# Shaping a nanobody against a Flavobacterium DUF2007 protein

An isoleucine sits near the start of a helix in the target, a DUF2007 domain-containing protein from Flavobacterium. Its oily side chain follows two acidic residues and is surrounded by the binder, a 118-residue nanobody. All structures and outcomes here are computational predictions, with no laboratory measurements behind them.

Target sequence: MGLMKVFSGDEILAIALKTKLEEAGIETLMRNNNQSAIVLGTGGSIAVEIFIDESKYGKADPIITDFKMNL

Starting nanobody: QVQLQESGGGLVQAGGSLRLSCAASGYISSIDAMGWYRQAPGKEREFVAAIFRRGRTYYADSVKGRFTISRDNAKNTVYLQMNSLKPEDTAVYYCAALDIYPGGMRYWGQGTQVTVSS

In silico complex, binder last:
Amino acid sequence: MGLMKVFSGDEILAIALKTKLEEAGIETLMRNNNQSAIVLGTGGSIAVEIFIDESKYGKADPIITDFKMNL
Amino acid sequence: QVQLQESGGGLVQAGGSLRLSCAASGYISSIDAMGWYRQAPGKEREFVAAIFRRGRTYYADSVKGRFTISRDNAKNTVYLQMNSLKPEDTAVYYCAALDIYPGGMRYWGQGTQVTVSS
């Protein structure tokens, strides 16, 4: 059973989505995507990723959809 | 564009309290969330707290229970009430605003210094 990426975006959004998923009993893995050290000092371009167990996708999908529609 | 101006930083003894303010101006109707980050010397800037347009709040584990973020919509200002301050809370605190819009924009203030003496 593998992990799947369900979100990539701003850290503030990632924290909010992670909270909603965990409130529903879905464990999350949150990862900073530091693809380039060259972006040091420019800030803001680093995406934060959220992963879940793919077996939980059916439960997670409506939560993620609602989050995107309602902030 | 959005401009952010922080205020309220200073020197405080451990155990004390301080309230930060961040006033937003410009295209403020497009802001979906506002919050605070902090950066201690030699460390990466880290998330502290955020408040969304609909009022939901989120906190870093290290400040949960001690810090409270709030918003005055009439003044387009967010506040960070910091209680039970510890020397490890010493940092430059930055206000951030997020426009989720296609293209997504994050805005930063210039920062305000908070120093907690032991």

That isoleucine is target I12. The nanobody, numbered sequentially along its chain, meets it with framework residue Y37, F52 from the CDR2 loop, and L98 and R106 from the CDR3 loop. Each variant is built on and compared with the working design, the best one so far.

## L98M

Q: Binder L98 in CDR3 rests against target D10, I12 and L13. How does methionine fare in its place?

A: The variant ranks far worse, and no reliable bound arrangement emerges. Methionine is also hydrophobic, so this spot may depend on leucine's compact, branched shape.

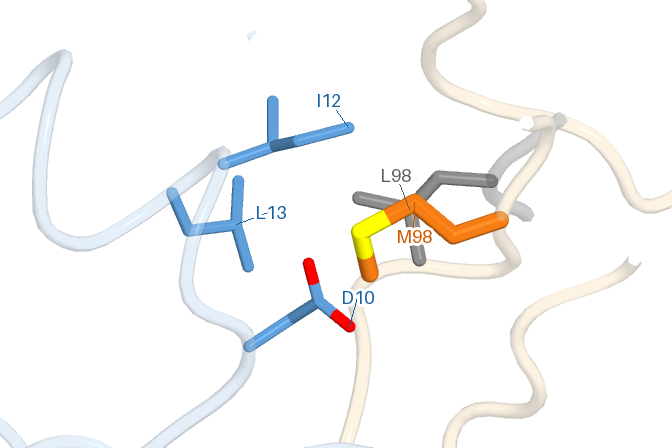
L98M beside target D10, I12 and L13, with the old side chain gray, the new one orange and target residues blue. Each close-up shows one of several predicted models, with close polar atoms joined by dashes; some don't hold up in repeat predictions, and the text doesn't count them.

## R106G

Q: Binder R106 in CDR3 forms a salt bridge with target D10 and leans on I12. What happens with glycine?

A: It ranks much worse, leaving the docking uncertain. Glycine has no side chain, so the likely cost is losing both the charge pairing and the packing.

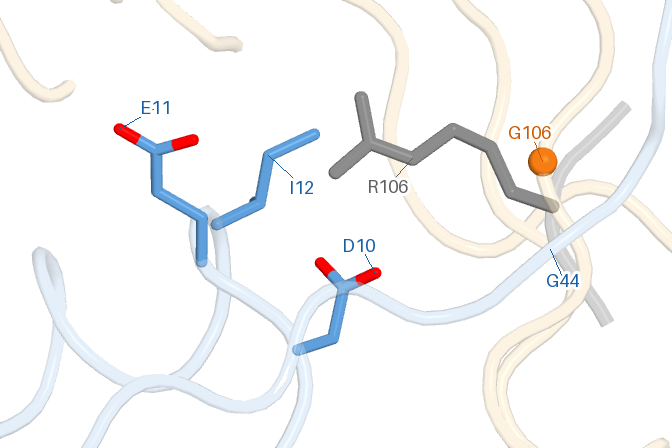
R106G with target D10, E11, I12 and G44.

## F52Y

Q: The ring of binder F52 in CDR2 lies across target I12, L13 and A16. What does tyrosine's added hydroxyl do?

A: The design ranks far worse, with no dependable pose. The hydroxyl may lack room or a hydrogen-bond partner on this nonpolar patch.

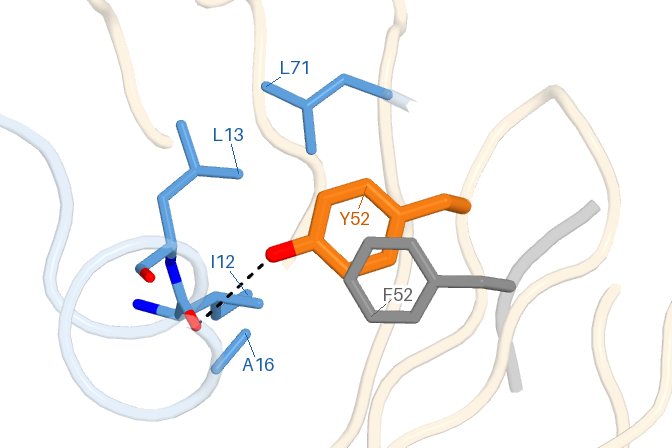
F52Y with target I12, L13, A16 and L71.

## A50T

Q: Binder A50 in CDR2 only grazes target I12. How does threonine compare?

A: Far worse, and the model cannot place the nanobody with confidence. A larger, branched side chain probably crowds the space beside I12.

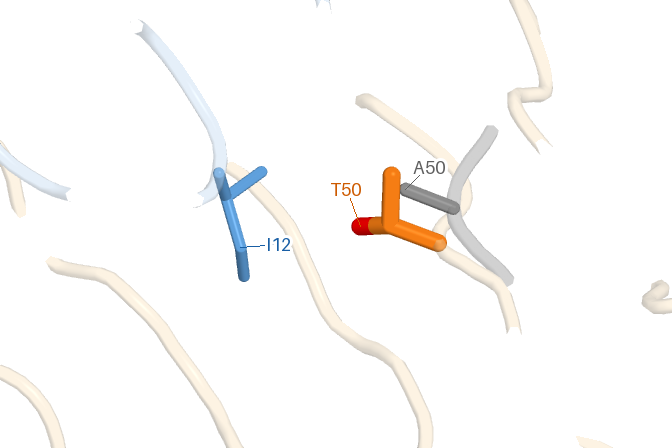
A50T next to target I12.

## L98D

Q: What if binder L98, lying against target D10, I12 and L13, becomes aspartate?

A: This variant ranks much worse and yields no trustworthy complex. Aspartate would bring a negative charge beside D10 and two oily residues, plausibly adding a chemical mismatch to the loss of leucine's shape.

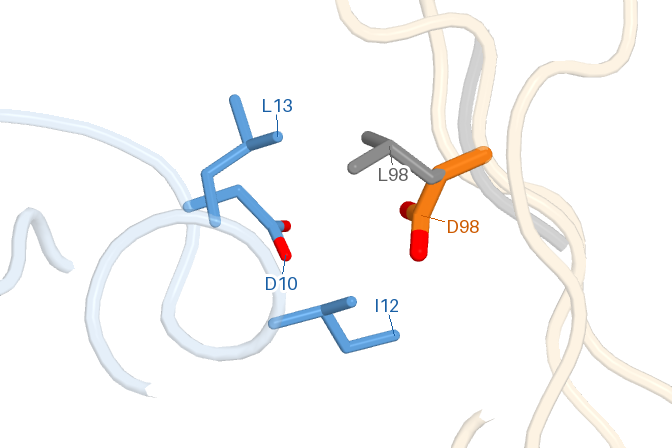
L98D laid onto the earlier design's pose, with target D10, I12 and L13.

## R54K

Q: Binder R54 in CDR2 brushes target N70, near the end of the target chain. What follows from a switch to lysine?

A: The ranking is about the same, so the working design stays. Lysine makes only glancing contact with N70 and L71, suggesting that little rests on this side chain.

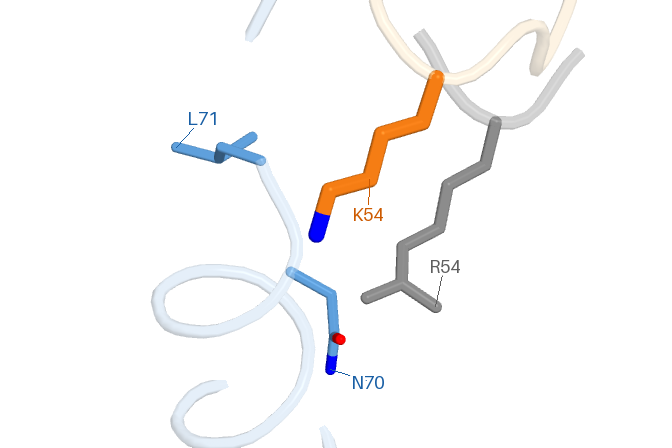
R54K near target N70 and L71.

## A33Q+I100L

Q: Binder A33 in CDR1 just reaches target I12, while I100 in CDR3 sits against L13 and L71. How do glutamine at 33 and leucine at 100 do together?

A: The pair ranks far worse, without a convincing bound pose. Glutamine might crowd I12, or leucine's different branching might fit poorly, but neither substitution is tested alone.

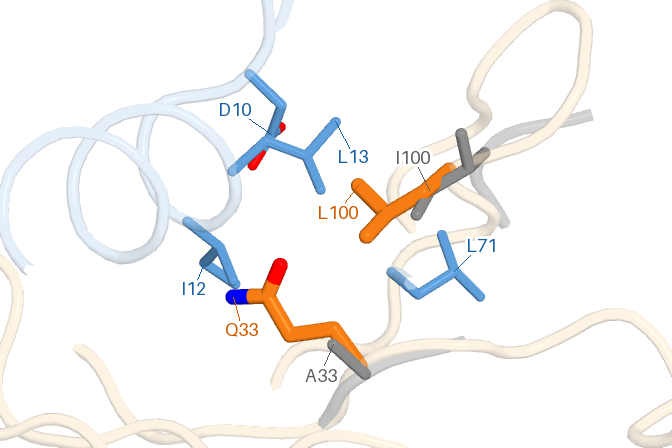
A33Q+I100L laid onto the earlier design's pose, with target D10, I12, L13 and L71.

## R54Q

Q: Glutamine removes the charge from binder R54, which lightly touches target N70. Where does that leave the design?

A: Essentially level, and the substitution is not kept. Glutamine still skims N70. Along with the lysine result, this suggests the position needs neither arginine nor a positive charge at this stage.

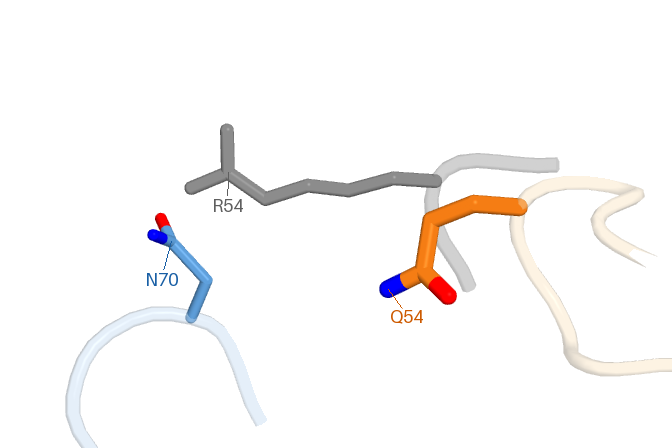
R54Q near target N70.

## G104E+R106K

Q: In CDR3, binder G104 has no lasting target contact, while R106 pairs with target D10 and touches I12. What comes of glutamate at 104 with lysine at 106?

A: The variant ranks better and becomes the working design. K106 keeps the salt bridge and packs on D10 instead of I12. E104 also lies against D10 and hydrogen-bonds to its backbone, despite their like charges. The pose shifts, bringing binder R54 against target L71.

The added backbone bond may help, with lysine perhaps offsetting the repulsion, but the credit cannot be divided between the substitutions.

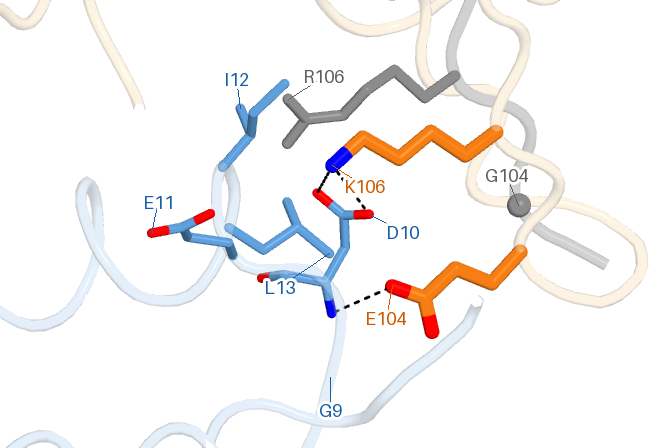
G104E+R106K with target G9, D10, E11, I12 and L13.

## Y58G

Q: Binder Y58 in CDR2 now covers I15, A16 and T19 on the target helix. What is the effect of glycine?

A: The design falls to a far worse rank, and its placement becomes uncertain. Removing the ring probably uncovers a broad stretch of helix that helps seat the nanobody.

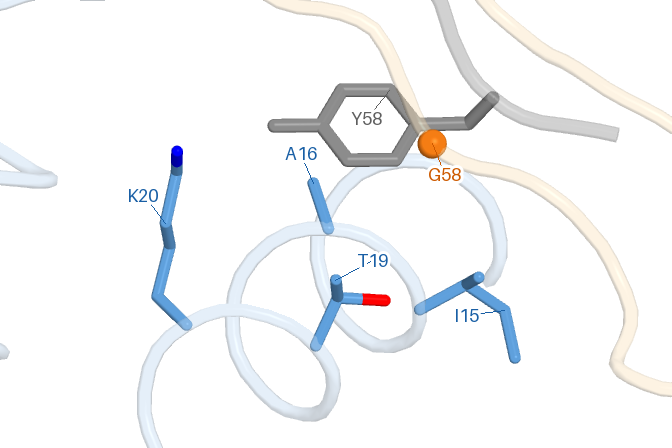
Y58G with target I15, A16, T19 and K20.

## I100V

Q: Binder I100 rests on target L13 and L71. How does valine, one carbon smaller, compare?

A: It ranks better, and V100 is carried forward. Valine touches the same leucines, so the contacts do not explain the gain. A slightly easier fit is one possibility.

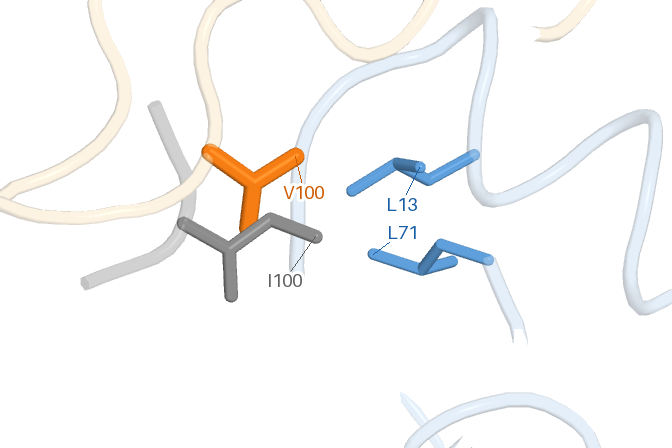
I100V with target L13 and L71.

## D32V

Q: Binder D32 in CDR1 makes no consistent contact with the target. What happens when it becomes valine?

A: This ranks better too, giving a new working design. V32 packs against L71, the target's last residue. Elsewhere, binder R53 gains a hydrogen bond to the L71 backbone, Y58 packs on I15 and E104 reaches G9. R54 loses its packing on L71, and V100 leaves both L13 and L71.

A small nonpolar side chain likely suits L71 better than a charged one, though the rearranged contacts may also contribute.

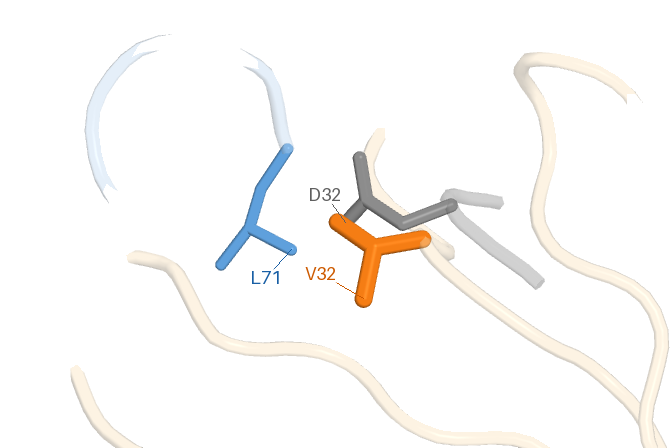
D32V beside target L71.

## L98F

Q: In the working design, binder L98 touches target D10 and L13. What does phenylalanine do there?

A: It ranks far worse. F98 touches the same residues, but binder F52 loses target L71, and E104 loses both its G9 contact and its bond to the D10 backbone. The ring seems to displace its neighbours. With methionine and aspartate also faring badly, leucine's shape appears important.

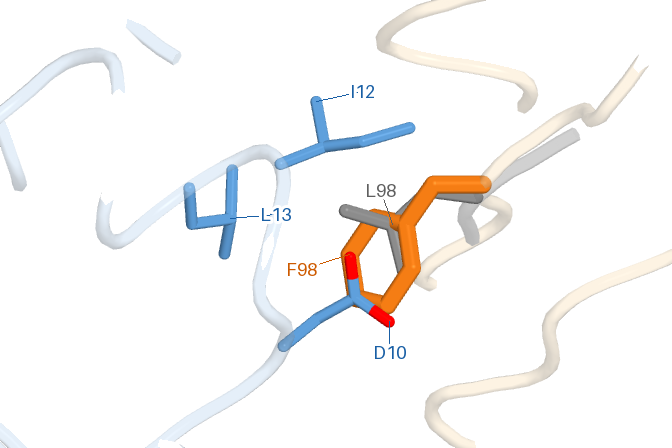
L98F with target D10, I12 and L13.

## A50F

Q: Binder A50 now sits snugly against target I12. How does phenylalanine fare here?

A: Much worse than alanine. F50 still meets I12 and binder L98 gains contact with it, while E104 slips away from target G9. These changes hardly explain so large a drop, but the threonine result also points to limited room.

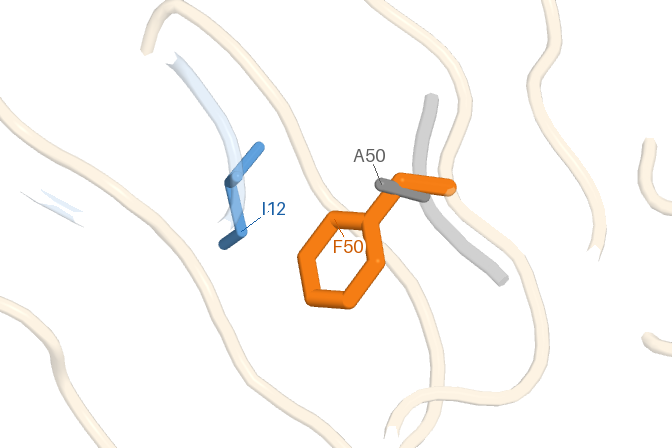
A50F next to target I12.

## Y58R

Q: Binder Y58 spans target I15, A16 and T19. What changes with arginine?

A: The variant ranks far worse. R58 keeps A16 and T19 but misses I15, and nearby binder R56 loses its salt bridge to target E23. As with glycine, the ring's broad cover is probably missed, and the added positive charge may also disturb R56.

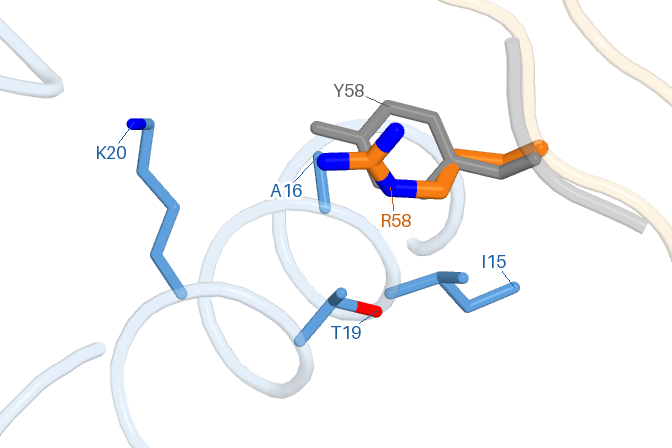
Y58R with target I15, A16, T19 and K20.

## V32F

Q: Binder V32 lies against target L71. How does the larger phenylalanine compare?

A: It ranks much worse, so valine stays. F32 reaches L13 as well as L71, but binder F52 loses L71, and R53 and R54 lose their hydrogen bonds to the backbones of target L71 and N70, respectively. The extra bulk probably pushes the target's tail away from CDR2.

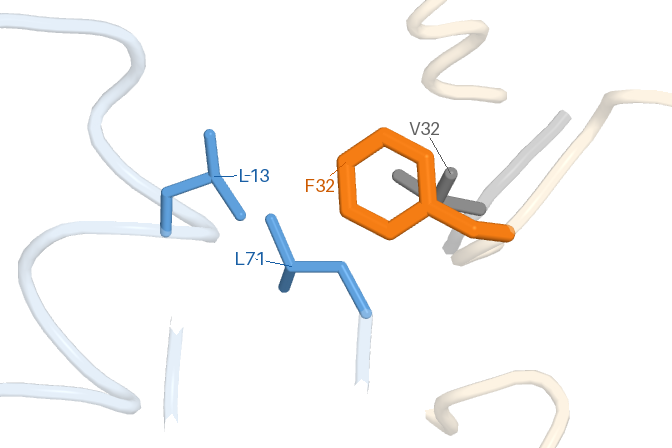
V32F with target L13 and L71.

## What this target wants from a binder

The best design carries D32V+I100V+G104E+R106K. It ranks far better than the starting nanobody, and its interface is predicted with confidence.

Final nanobody: QVQLQESGGGLVQAGGSLRLSCAASGYISSIVAMGWYRQAPGKEREFVAAIFRRGRTYYADSVKGRFTISRDNAKNTVYLQMNSLKPEDTAVYYCAALDVYPGEMKYWGQGTQVTVSS

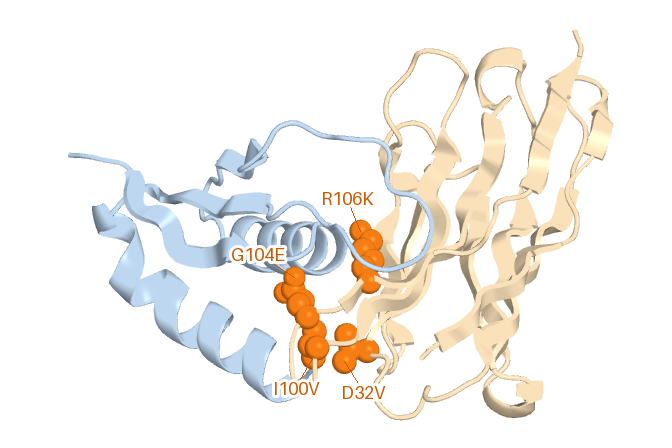
The whole final complex, with the target pale blue, the binder pale orange and side chains that differ from the start as orange spheres.

The predictions favor closely fitted nonpolar cover for the target helix. On the binder, that means a small alanine at 50 beside I12, phenylalanine at 52 over I12, L13 and A16, tyrosine at 58 across I15, A16 and T19, and leucine at 98 against D10 and L13. Framework Y37 and F47 extend this cover and Y107 touches target T42, though none of them is varied here.

Around that core, the modelled interface is polar. Target D10 takes a salt bridge from binder K106 and a backbone hydrogen bond from E104, a combination favored as a pair. Binder Y37 hydrogen-bonds to target E11, and R56 pairs with E23.

At the target's tail, the predictions favor a modest hydrophobic side chain, valine, at binder 32, leaving room for R53 and R54 to bond to the target backbone. Valine is also preferred to isoleucine at 100, while 54 tolerates lysine or glutamine in the starting design.

The predictions disfavor extra bulk at binder 50, a ring at 32, a hydroxyl on F52, glycine at 106, and every replacement tried for Y58 or L98. Against this target, a side chain's fit appears to matter more than how much surface it can reach.